Side-chain changes in a nanobody against a Winogradskyella sorting domain protein

The target was a secretion system C-terminal sorting domain-containing protein from Winogradskyella psychrotolerans, possibly just one domain of it.

Target sequence: MNIYPNPVSDNLFISKPNSEVLDVVLYDIYGNSVLQQKTIGESVDVSILTEGIYFIEISSENGRRIQKIIKA

Starting nanobody: QVQLQESGGGLVQAGGSLRLSCTVSGRAEDIETMGWFRQAAGKGREFVAAMFEDVGFTYHTDSVKGRFTISKDSAKNTMYLQMNSLKPEDTAVYYCAHSNSAEIEDDSDEWDNWGQGTQVTVSS

In silico complex, binder last:
């Protein structure tokens, strides 16, 4: 599973090997949830977020990953 | 090589508290994330909590959120797991781990190095 682009301006894409439903949460550096979304491989619109460092949590029945994202 | 050493485990009654320590030694400059896992008898390693080293962002699994707090003292190269309101279900061997990836994964196979573990036993 790949998350791109990083840095990101408007849309964050999640590339995965299958069509599972994903729960997406973005956190600011203080741990506050700033965006939540369910998706099946769609983009995540982050254009509303201010520039800075965020952490994206992607979870499904098969596991969980959190990755650092730079919003440009 | 990076070496990890856990300490602070023991026997405690339900509702009690323990603080685990994980001391990092060796070449630690490539570490991006640190984390805690636990393994109960007859089970696989379960993700507990982790943090990104550079920003201090922390993440806790739902079953420990509000009770456990991961933290770090950079001057001592030591990561901590403060465990409050302990329950018998928290009984396990606790392991610290590190990763050179800028990711936190709940899959233990994605972590690069491990300590030897410290036993935590919570009695009722």

The site lay mostly on the target's strands, where Tyr27, Phe55 and Ile66 offered aromatic and nonpolar surface, and Glu57, Arg64, Arg65 and Lys68 supplied charges. The nanobody met it with CDR2 and CDR3. Numbering runs sequentially along each chain and follows no antibody scheme.

Binding was never measured, and every structure and outcome here is a computed prediction. Each design was built on and compared with the best one so far, called the parent. All changes were in the nanobody, and target residues are labelled as such.

The first design combined Asp54Tyr, Phe57Leu and Glu105Trp. In CDR2, Asp54 had formed a salt bridge with target Lys68, and Phe57 had rested against target Tyr27, Gly31 and Phe55. In CDR3, Glu105 had touched target Arg65. The design scored far below the parent. The model could not place it reliably, so no single change could be blamed.

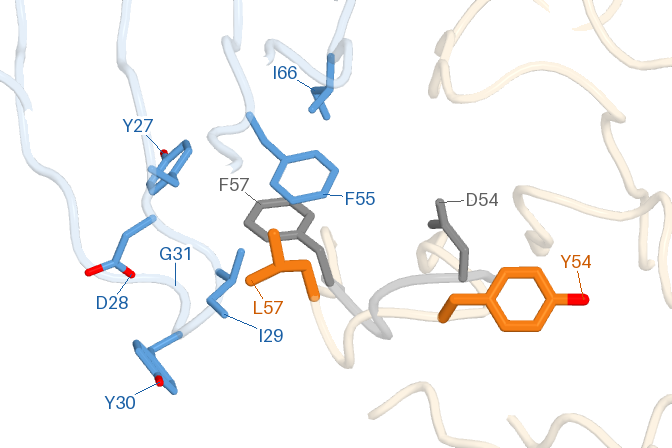
Phe57Leu and Asp54Tyr, with old side chains in gray, new ones in orange and target residues, including Tyr27, Phe55 and Ile66, in blue. Only one of the repeated predictions is pictured each time, with dashes for its possible hydrogen bonds; some don't hold up in repeat predictions, and the text doesn't count them.

Glu103Gly and Asp106His came next, both in CDR3. Glu103 had paired with target Arg65 and touched target Gln67, while Asp106 had lain against target Gly63 and Arg64, hydrogen bonding to the latter's backbone. This design was predicted to bind more weakly. Gly103 only grazed the target, and His106 kept a bond to that backbone but lost the main-chain pairing. Either loss could have loosened the loop.

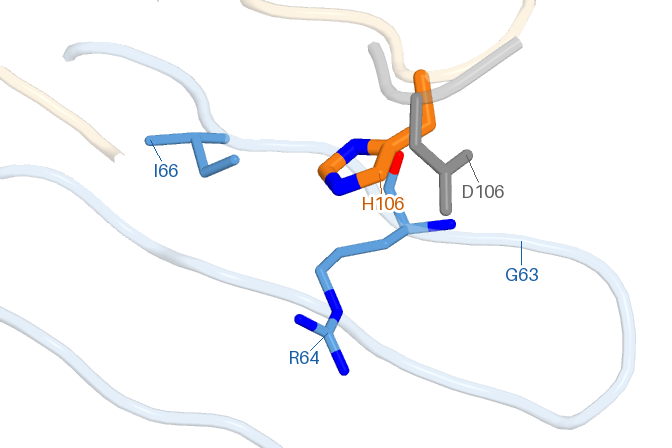
Asp106His beside target Gly63, Arg64 and Ile66.

Ala28Thr and Glu32Lys altered CDR1 residues that had made no lasting contact with the target. The pair outperformed the parent in silico and was carried forward. Neither new residue made a lasting contact either, so the interface did not explain the gain.

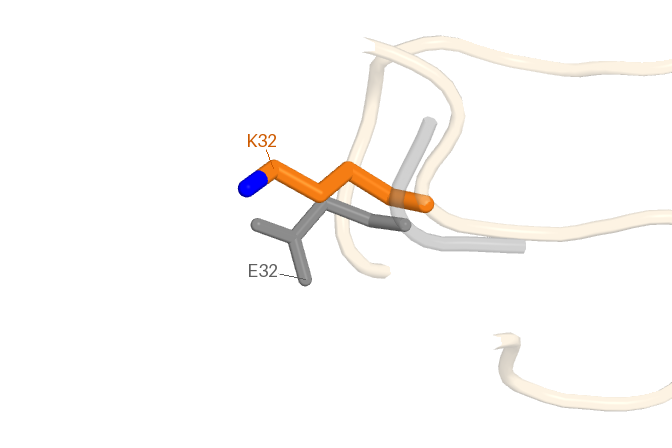
Glu32Lys, with no target residue near enough to be drawn.

Phe57Asp, Tyr59Thr and Asp106Asn were then tried together. Phe57 had contacted the target's aromatic patch at Tyr27 and Phe55, and Asp106 the backbone of target Arg64. Tyr59, in CDR2, had hydrogen bonded to target Glu57 and Arg64 and leaned on target Ile66. The modelled interface deteriorated sharply, and no dependable binding orientation emerged. Removing both rings was a plausible cause, though the changes were not separated.

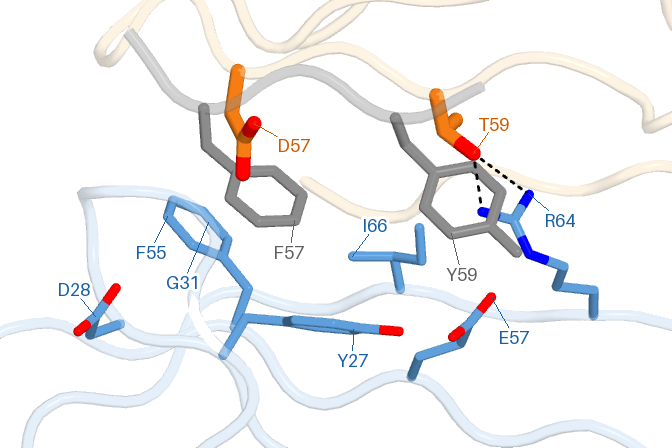
Tyr59Thr and Phe57Asp near target Tyr27, Phe55, Glu57 and Arg64.

Phe57Val alone replaced the ring lying against target Tyr27, Gly31 and Phe55. The result was expected to be a much weaker binder, and its placement was uncertain. A short, branched valine probably could not cover the surface that the flat ring had reached.

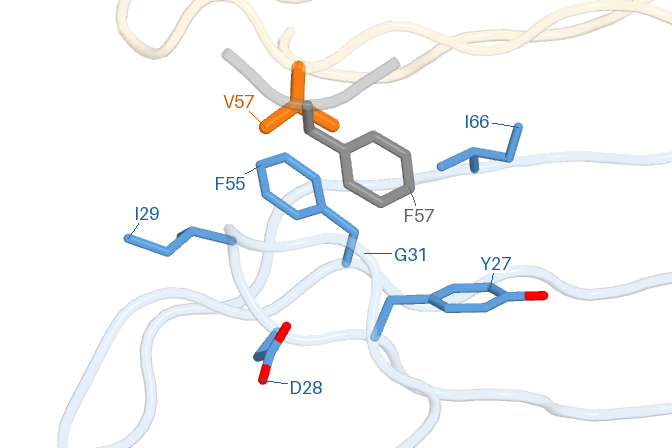
Phe57Val with target Tyr27, Gly31 and Phe55.

Tyr59Val changed the residue spanning target Glu57, Arg64 and Ile66. It scored below the parent. Valine reached only target Ile66, and a new backbone hydrogen bond from nanobody His60 to target Arg64 apparently did not make up for the tyrosine's reach and polar tip.

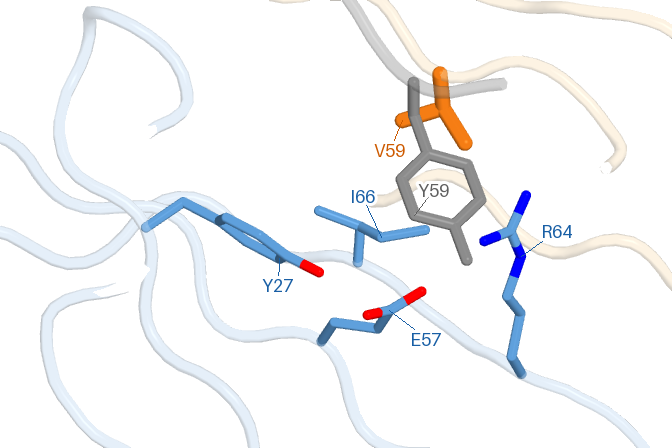
Tyr59Val with target Glu57, Arg64 and Ile66.

Asp54Asn put a neutral amide in place of the acid paired with target Lys68. Predicted binding was essentially unchanged, and the parent stayed. Asn54 had no persistent partner, which suggested that this salt bridge contributed little. Surface ion pairs often barely repay the cost of shedding water.

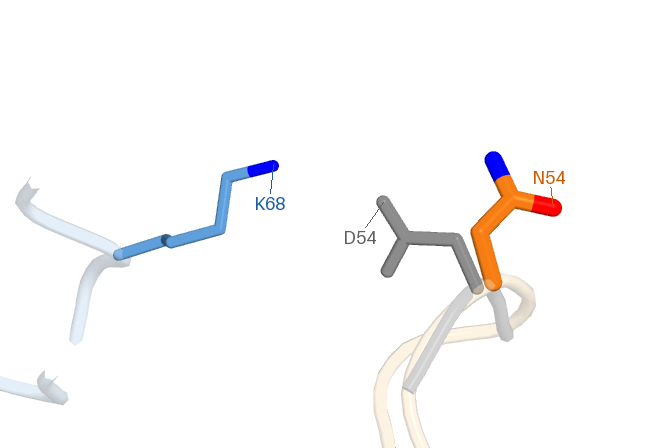
Asp54Asn beside target Lys68.

Another design joined Tyr59Val to Glu103Arg and Ile104Phe. Tyr59 had bonded to target Glu57 and Arg64, Glu103 had paired with target Arg65, and Ile104 had met target Ile66 through both side chain and backbone. The combination underperformed badly in silico. Phe104 preserved those contacts, but Val59 again touched only target Ile66, and Arg103 put a positive charge beside target Arg65. Repulsion may explain why this fared worse than Tyr59Val alone, despite a new backbone bond between nanobody Ala102 and target Lys68.

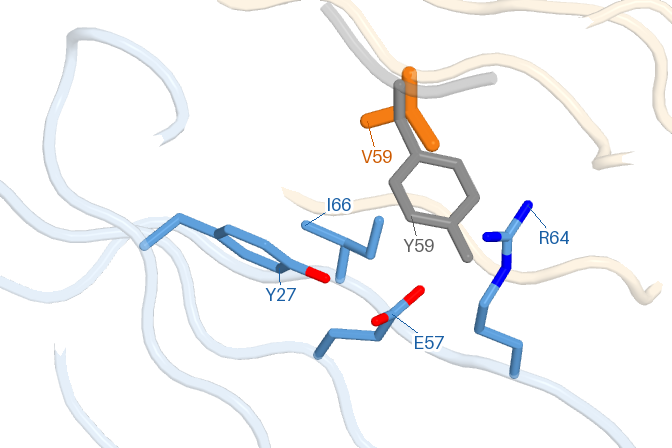
Tyr59Val among target Tyr27, Glu57, Arg64 and Ile66.

Tyr59Phe removed just the hydroxyl from the residue bonded to target Glu57 and Arg64. Weaker binding was predicted. The ring still touched both residues and target Ile66, but the hydrogen bonding was gone, so the hydroxyl itself seemed to matter.

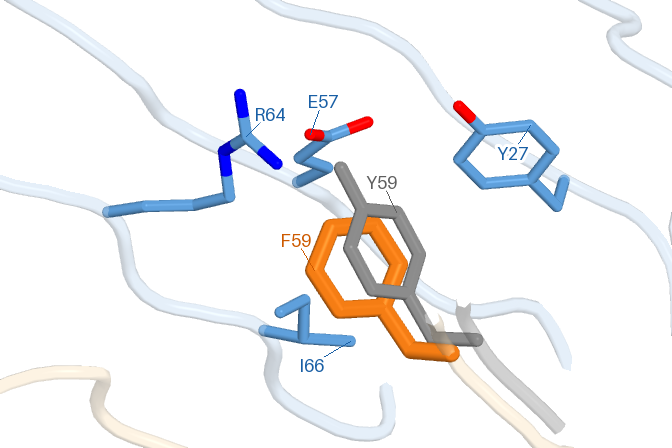
Tyr59Phe with target Glu57, Arg64 and Ile66.

Ile104Met and Glu105Gln changed CDR3 neighbours that had rested on target Ile66 and Arg65, respectively. The modelled interface deteriorated. Met104 kept the backbone pairing and Gln105 hydrogen bonded to target Arg65, while Glu103 lost some contact with that arginine. Losing an acid near a basic residue may have cost something, as may trading strand-favoring isoleucine for flexible methionine.

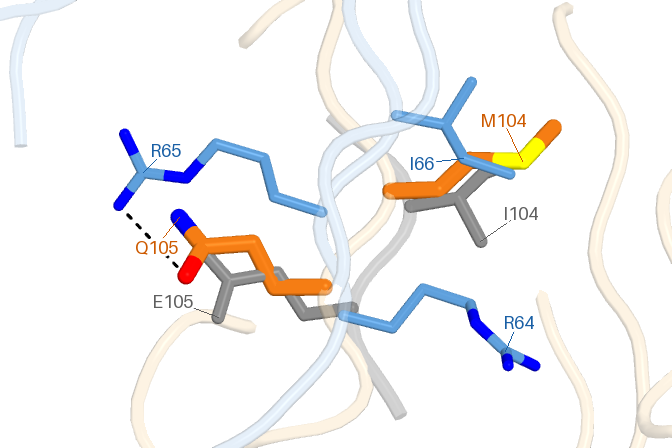
Ile104Met and Glu105Gln along target Arg64, Arg65 and Ile66.

Val55Glu introduced an acid in CDR2 where valine had touched target Phe55. This design was predicted to bind more tightly and became the parent. Glu55 lay against target Ile53 and Phe55 and took over the salt bridge to target Lys68 from nanobody Asp54. Glutamate probably suited the spot because its methylenes could cover nonpolar surface while its tip reached the lysine.

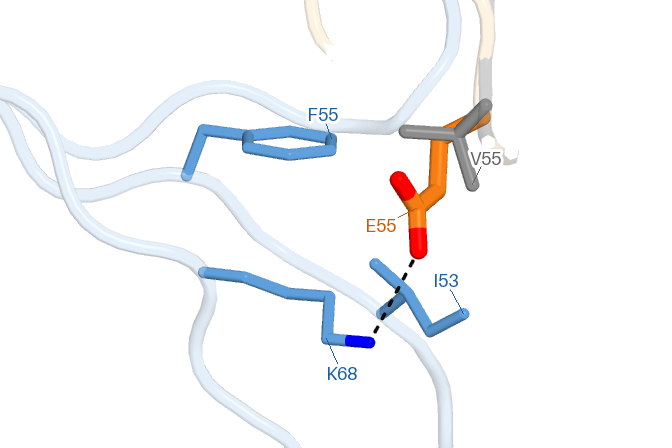
Val55Glu with target Ile53, Phe55 and Lys68.

Phe52Leu and Glu55Asp followed. Phe52, also in CDR2, had contacted target Phe55, Ile66 and Gln67, and Glu55 had bridged to target Lys68. The design scored about level with the parent and was not kept. Leu52 reached only target Phe55, while Asp55 retained the salt bridge. Smaller residues of similar chemistry seemed tolerable, at least as a pair.

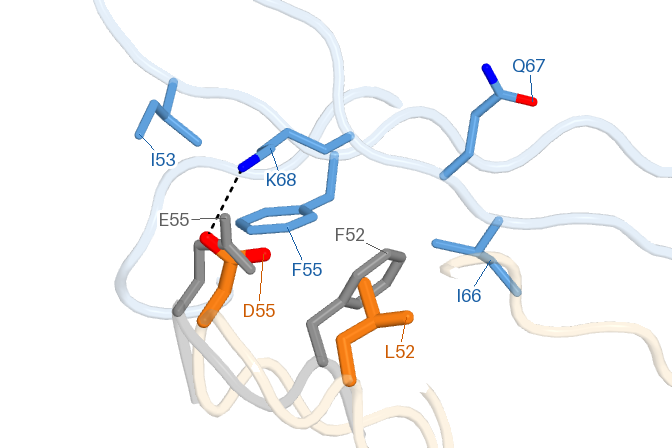
Glu55Asp and Phe52Leu near target Phe55, Ile66, Gln67 and Lys68.

The next design carried Phe52Met, Glu103Asp and Asp106Thr. On the target, Phe52 had touched Phe55, Ile66 and Gln67, Glu103 had paired with Arg65, and Asp106 had bonded to the Arg64 backbone. It was expected to be a stronger binder, and all three changes were kept. Met52 held the same partners, Asp103 kept the salt bridge while lying against target Arg65 and Gln67, and Thr106 preserved the backbone bonding. Nanobody framework residue Asp62 also gained a salt bridge to target Arg64. The loops may have settled into a better fit, but no one change could be credited.

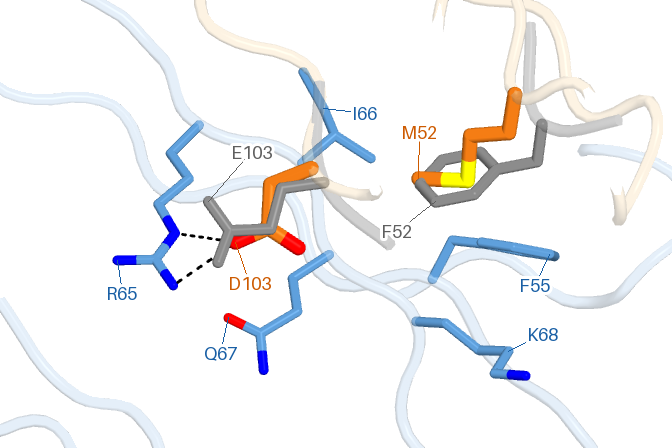
Phe52Met and Glu103Asp with target Phe55, Arg65, Ile66 and Gln67.

Phe57Trp enlarged the ring that now sat against target Tyr27, Phe55 and Ile66. The prediction hardly moved, so phenylalanine stayed. Trp57 kept those partners, reached target Ile29 and hydrogen bonded to the backbone of target Asp28. The patch apparently had room for a larger aromatic, although the added contacts brought no clear benefit.

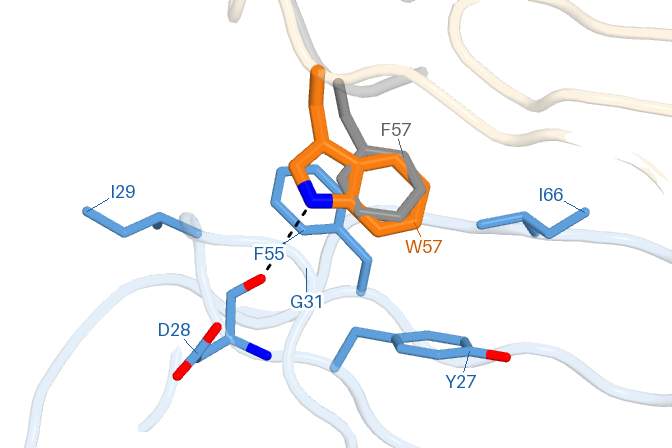
Phe57Trp with target Tyr27, Asp28, Ile29 and Phe55.

Met52Gly removed the side chain touching target Phe55, Ile66 and Gln67. Much weaker binding was predicted. Gly52 made no stable contact, and nanobody Glu55 lost its hold on target Phe55 and Lys68, with Asp54 picking up the lysine again. Since phenylalanine, leucine and methionine had all been accommodated, this position probably needed nonpolar bulk more than a particular shape.

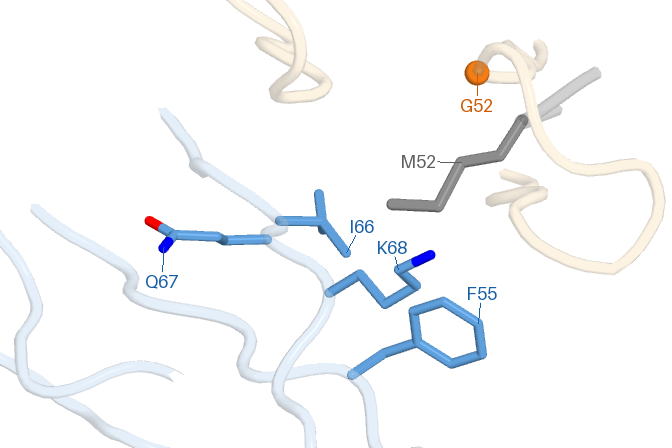
Met52Gly with target Phe55, Ile66, Gln67 and Lys68.

Tyr59Phe was then combined with Asp103Gly and Ile104Pro. Tyr59 had bonded to target Glu57 and Arg64, Asp103 had paired with target Arg65, and Ile104 had made a main-chain hydrogen bond with target Ile66. The design fell far below the parent, with no trustworthy model of the complex. Proline lacks an amide hydrogen and may have disrupted the backbone pairing, on top of the loss of the hydroxyl and the acid.

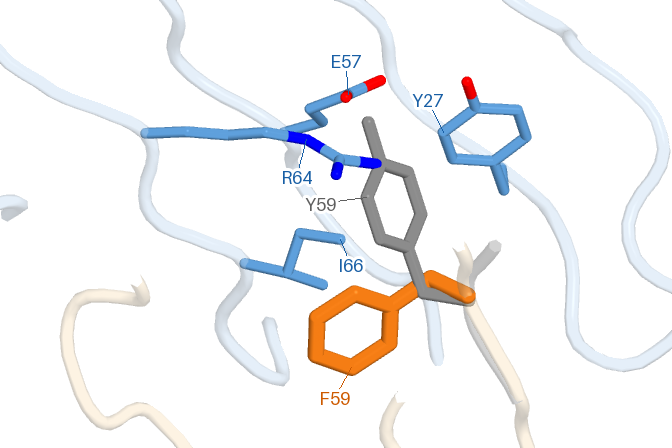
Tyr59Phe among target Tyr27, Glu57, Arg64 and Ile66.

Glu55Tyr and Phe57Val changed the acid paired with target Lys68 and the ring against target Tyr27, Phe55 and Ile66. The modelled interface deteriorated greatly. Tyr55 touched target Ile29, Ile53 and Phe55, but Val57 reached only target Phe55. Nanobody Tyr59 also lost target Glu57, and Asp62 lost its bridge to target Arg64. A ring at nanobody position 55 apparently could not stand in for one at 57.

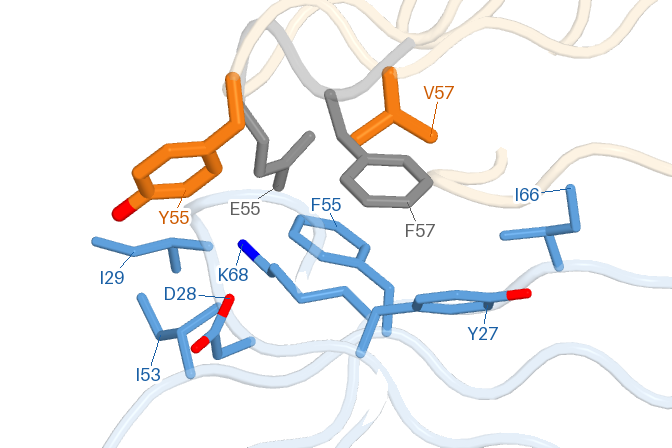
Glu55Tyr and Phe57Val near target Tyr27, Ile29, Ile53, Phe55 and Lys68.

Phe57Leu, Ile104Thr and Thr106Lys altered the ring on the aromatic patch and the residues paired with the backbones of target Ile66 and Arg64. This design underperformed by a wide margin in silico and could not be positioned with confidence. The missing ring, reduced nonpolar contact and a lysine near the target's arginines were all possible causes.

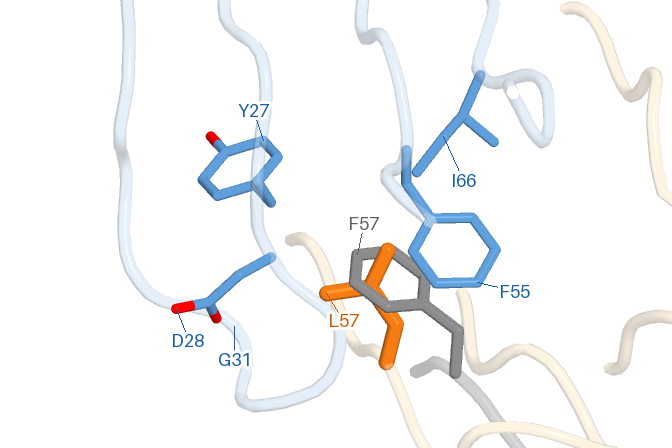
Phe57Leu with target Tyr27, Phe55 and Ile66.

Phe57Leu was also made alone, replacing the side chain that touched target Tyr27, Phe55 and Ile66. It was predicted to bind far more weakly. Leu57 retained only target Phe55. Taken with the valine and tryptophan results, this suggested that the patch needed a broad aromatic face, and that hydrophobicity alone was insufficient.

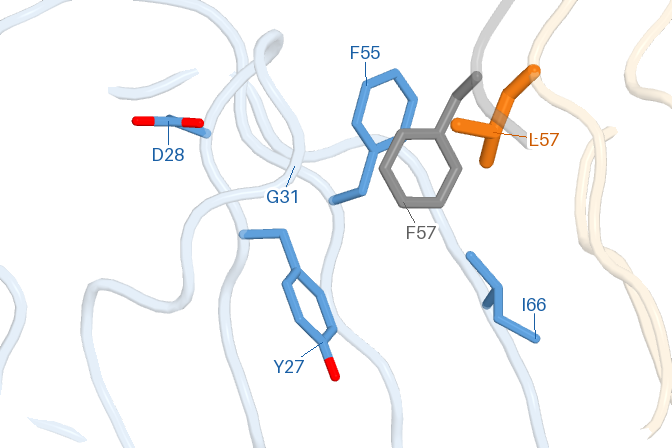
Phe57Leu among target Tyr27, Asp28, Gly31, Phe55 and Ile66.

The best design overall carried Ala28Thr, Glu32Lys, Phe52Met, Val55Glu, Glu103Asp and Asp106Thr. It scored far above the starting nanobody, and its interface was predicted with confidence.

Final sequence: QVQLQESGGGLVQAGGSLRLSCTVSGRTEDIKTMGWFRQAAGKGREFVAAMMEDEGFTYHTDSVKGRFTISKDSAKNTMYLQMNSLKPEDTAVYYCAHSNSADIETDSDEWDNWGQGTQVTVSS

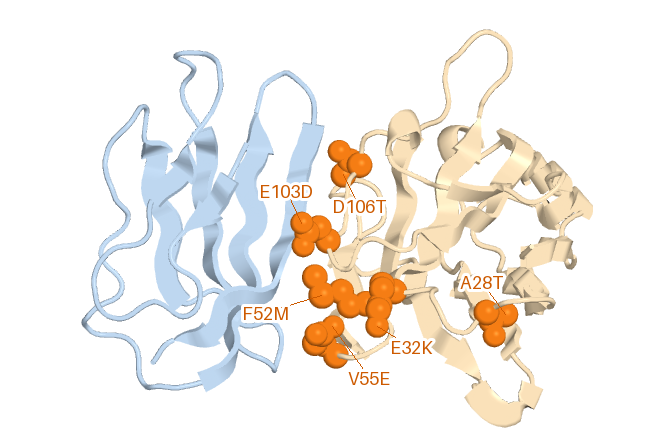
The final complex, with the target in pale blue, the nanobody in pale orange and side chains that differ from the start as orange spheres.

In CDR2, the predictions favored an aromatic residue at 57, either phenylalanine or tryptophan, against target Tyr27, Phe55 and Ile66. They favored tyrosine at 59, hydrogen bonding to target Glu57 and Arg64, and a sizeable nonpolar side chain at 52. An acid at 55 served to touch target Phe55 while pairing with target Lys68, whereas the charge at nanobody position 54 appeared dispensable.

In CDR3, the favored arrangement had the backbones of Ile104 and Thr106 paired with target Ile66 and Arg64, and acids at 103 and 105 facing target Arg65. Framework Asp62 added a salt bridge to target Arg64. The CDR3 preferences were less certain because they came from combined changes, as did the unexplained benefit in CDR1.

The clearest things to avoid in the nanobody were valine or leucine at 57, glycine at 52 and loss of the hydroxyl at 59. With less certainty, the predictions also disfavored arginine or glycine at 103 and proline at 104.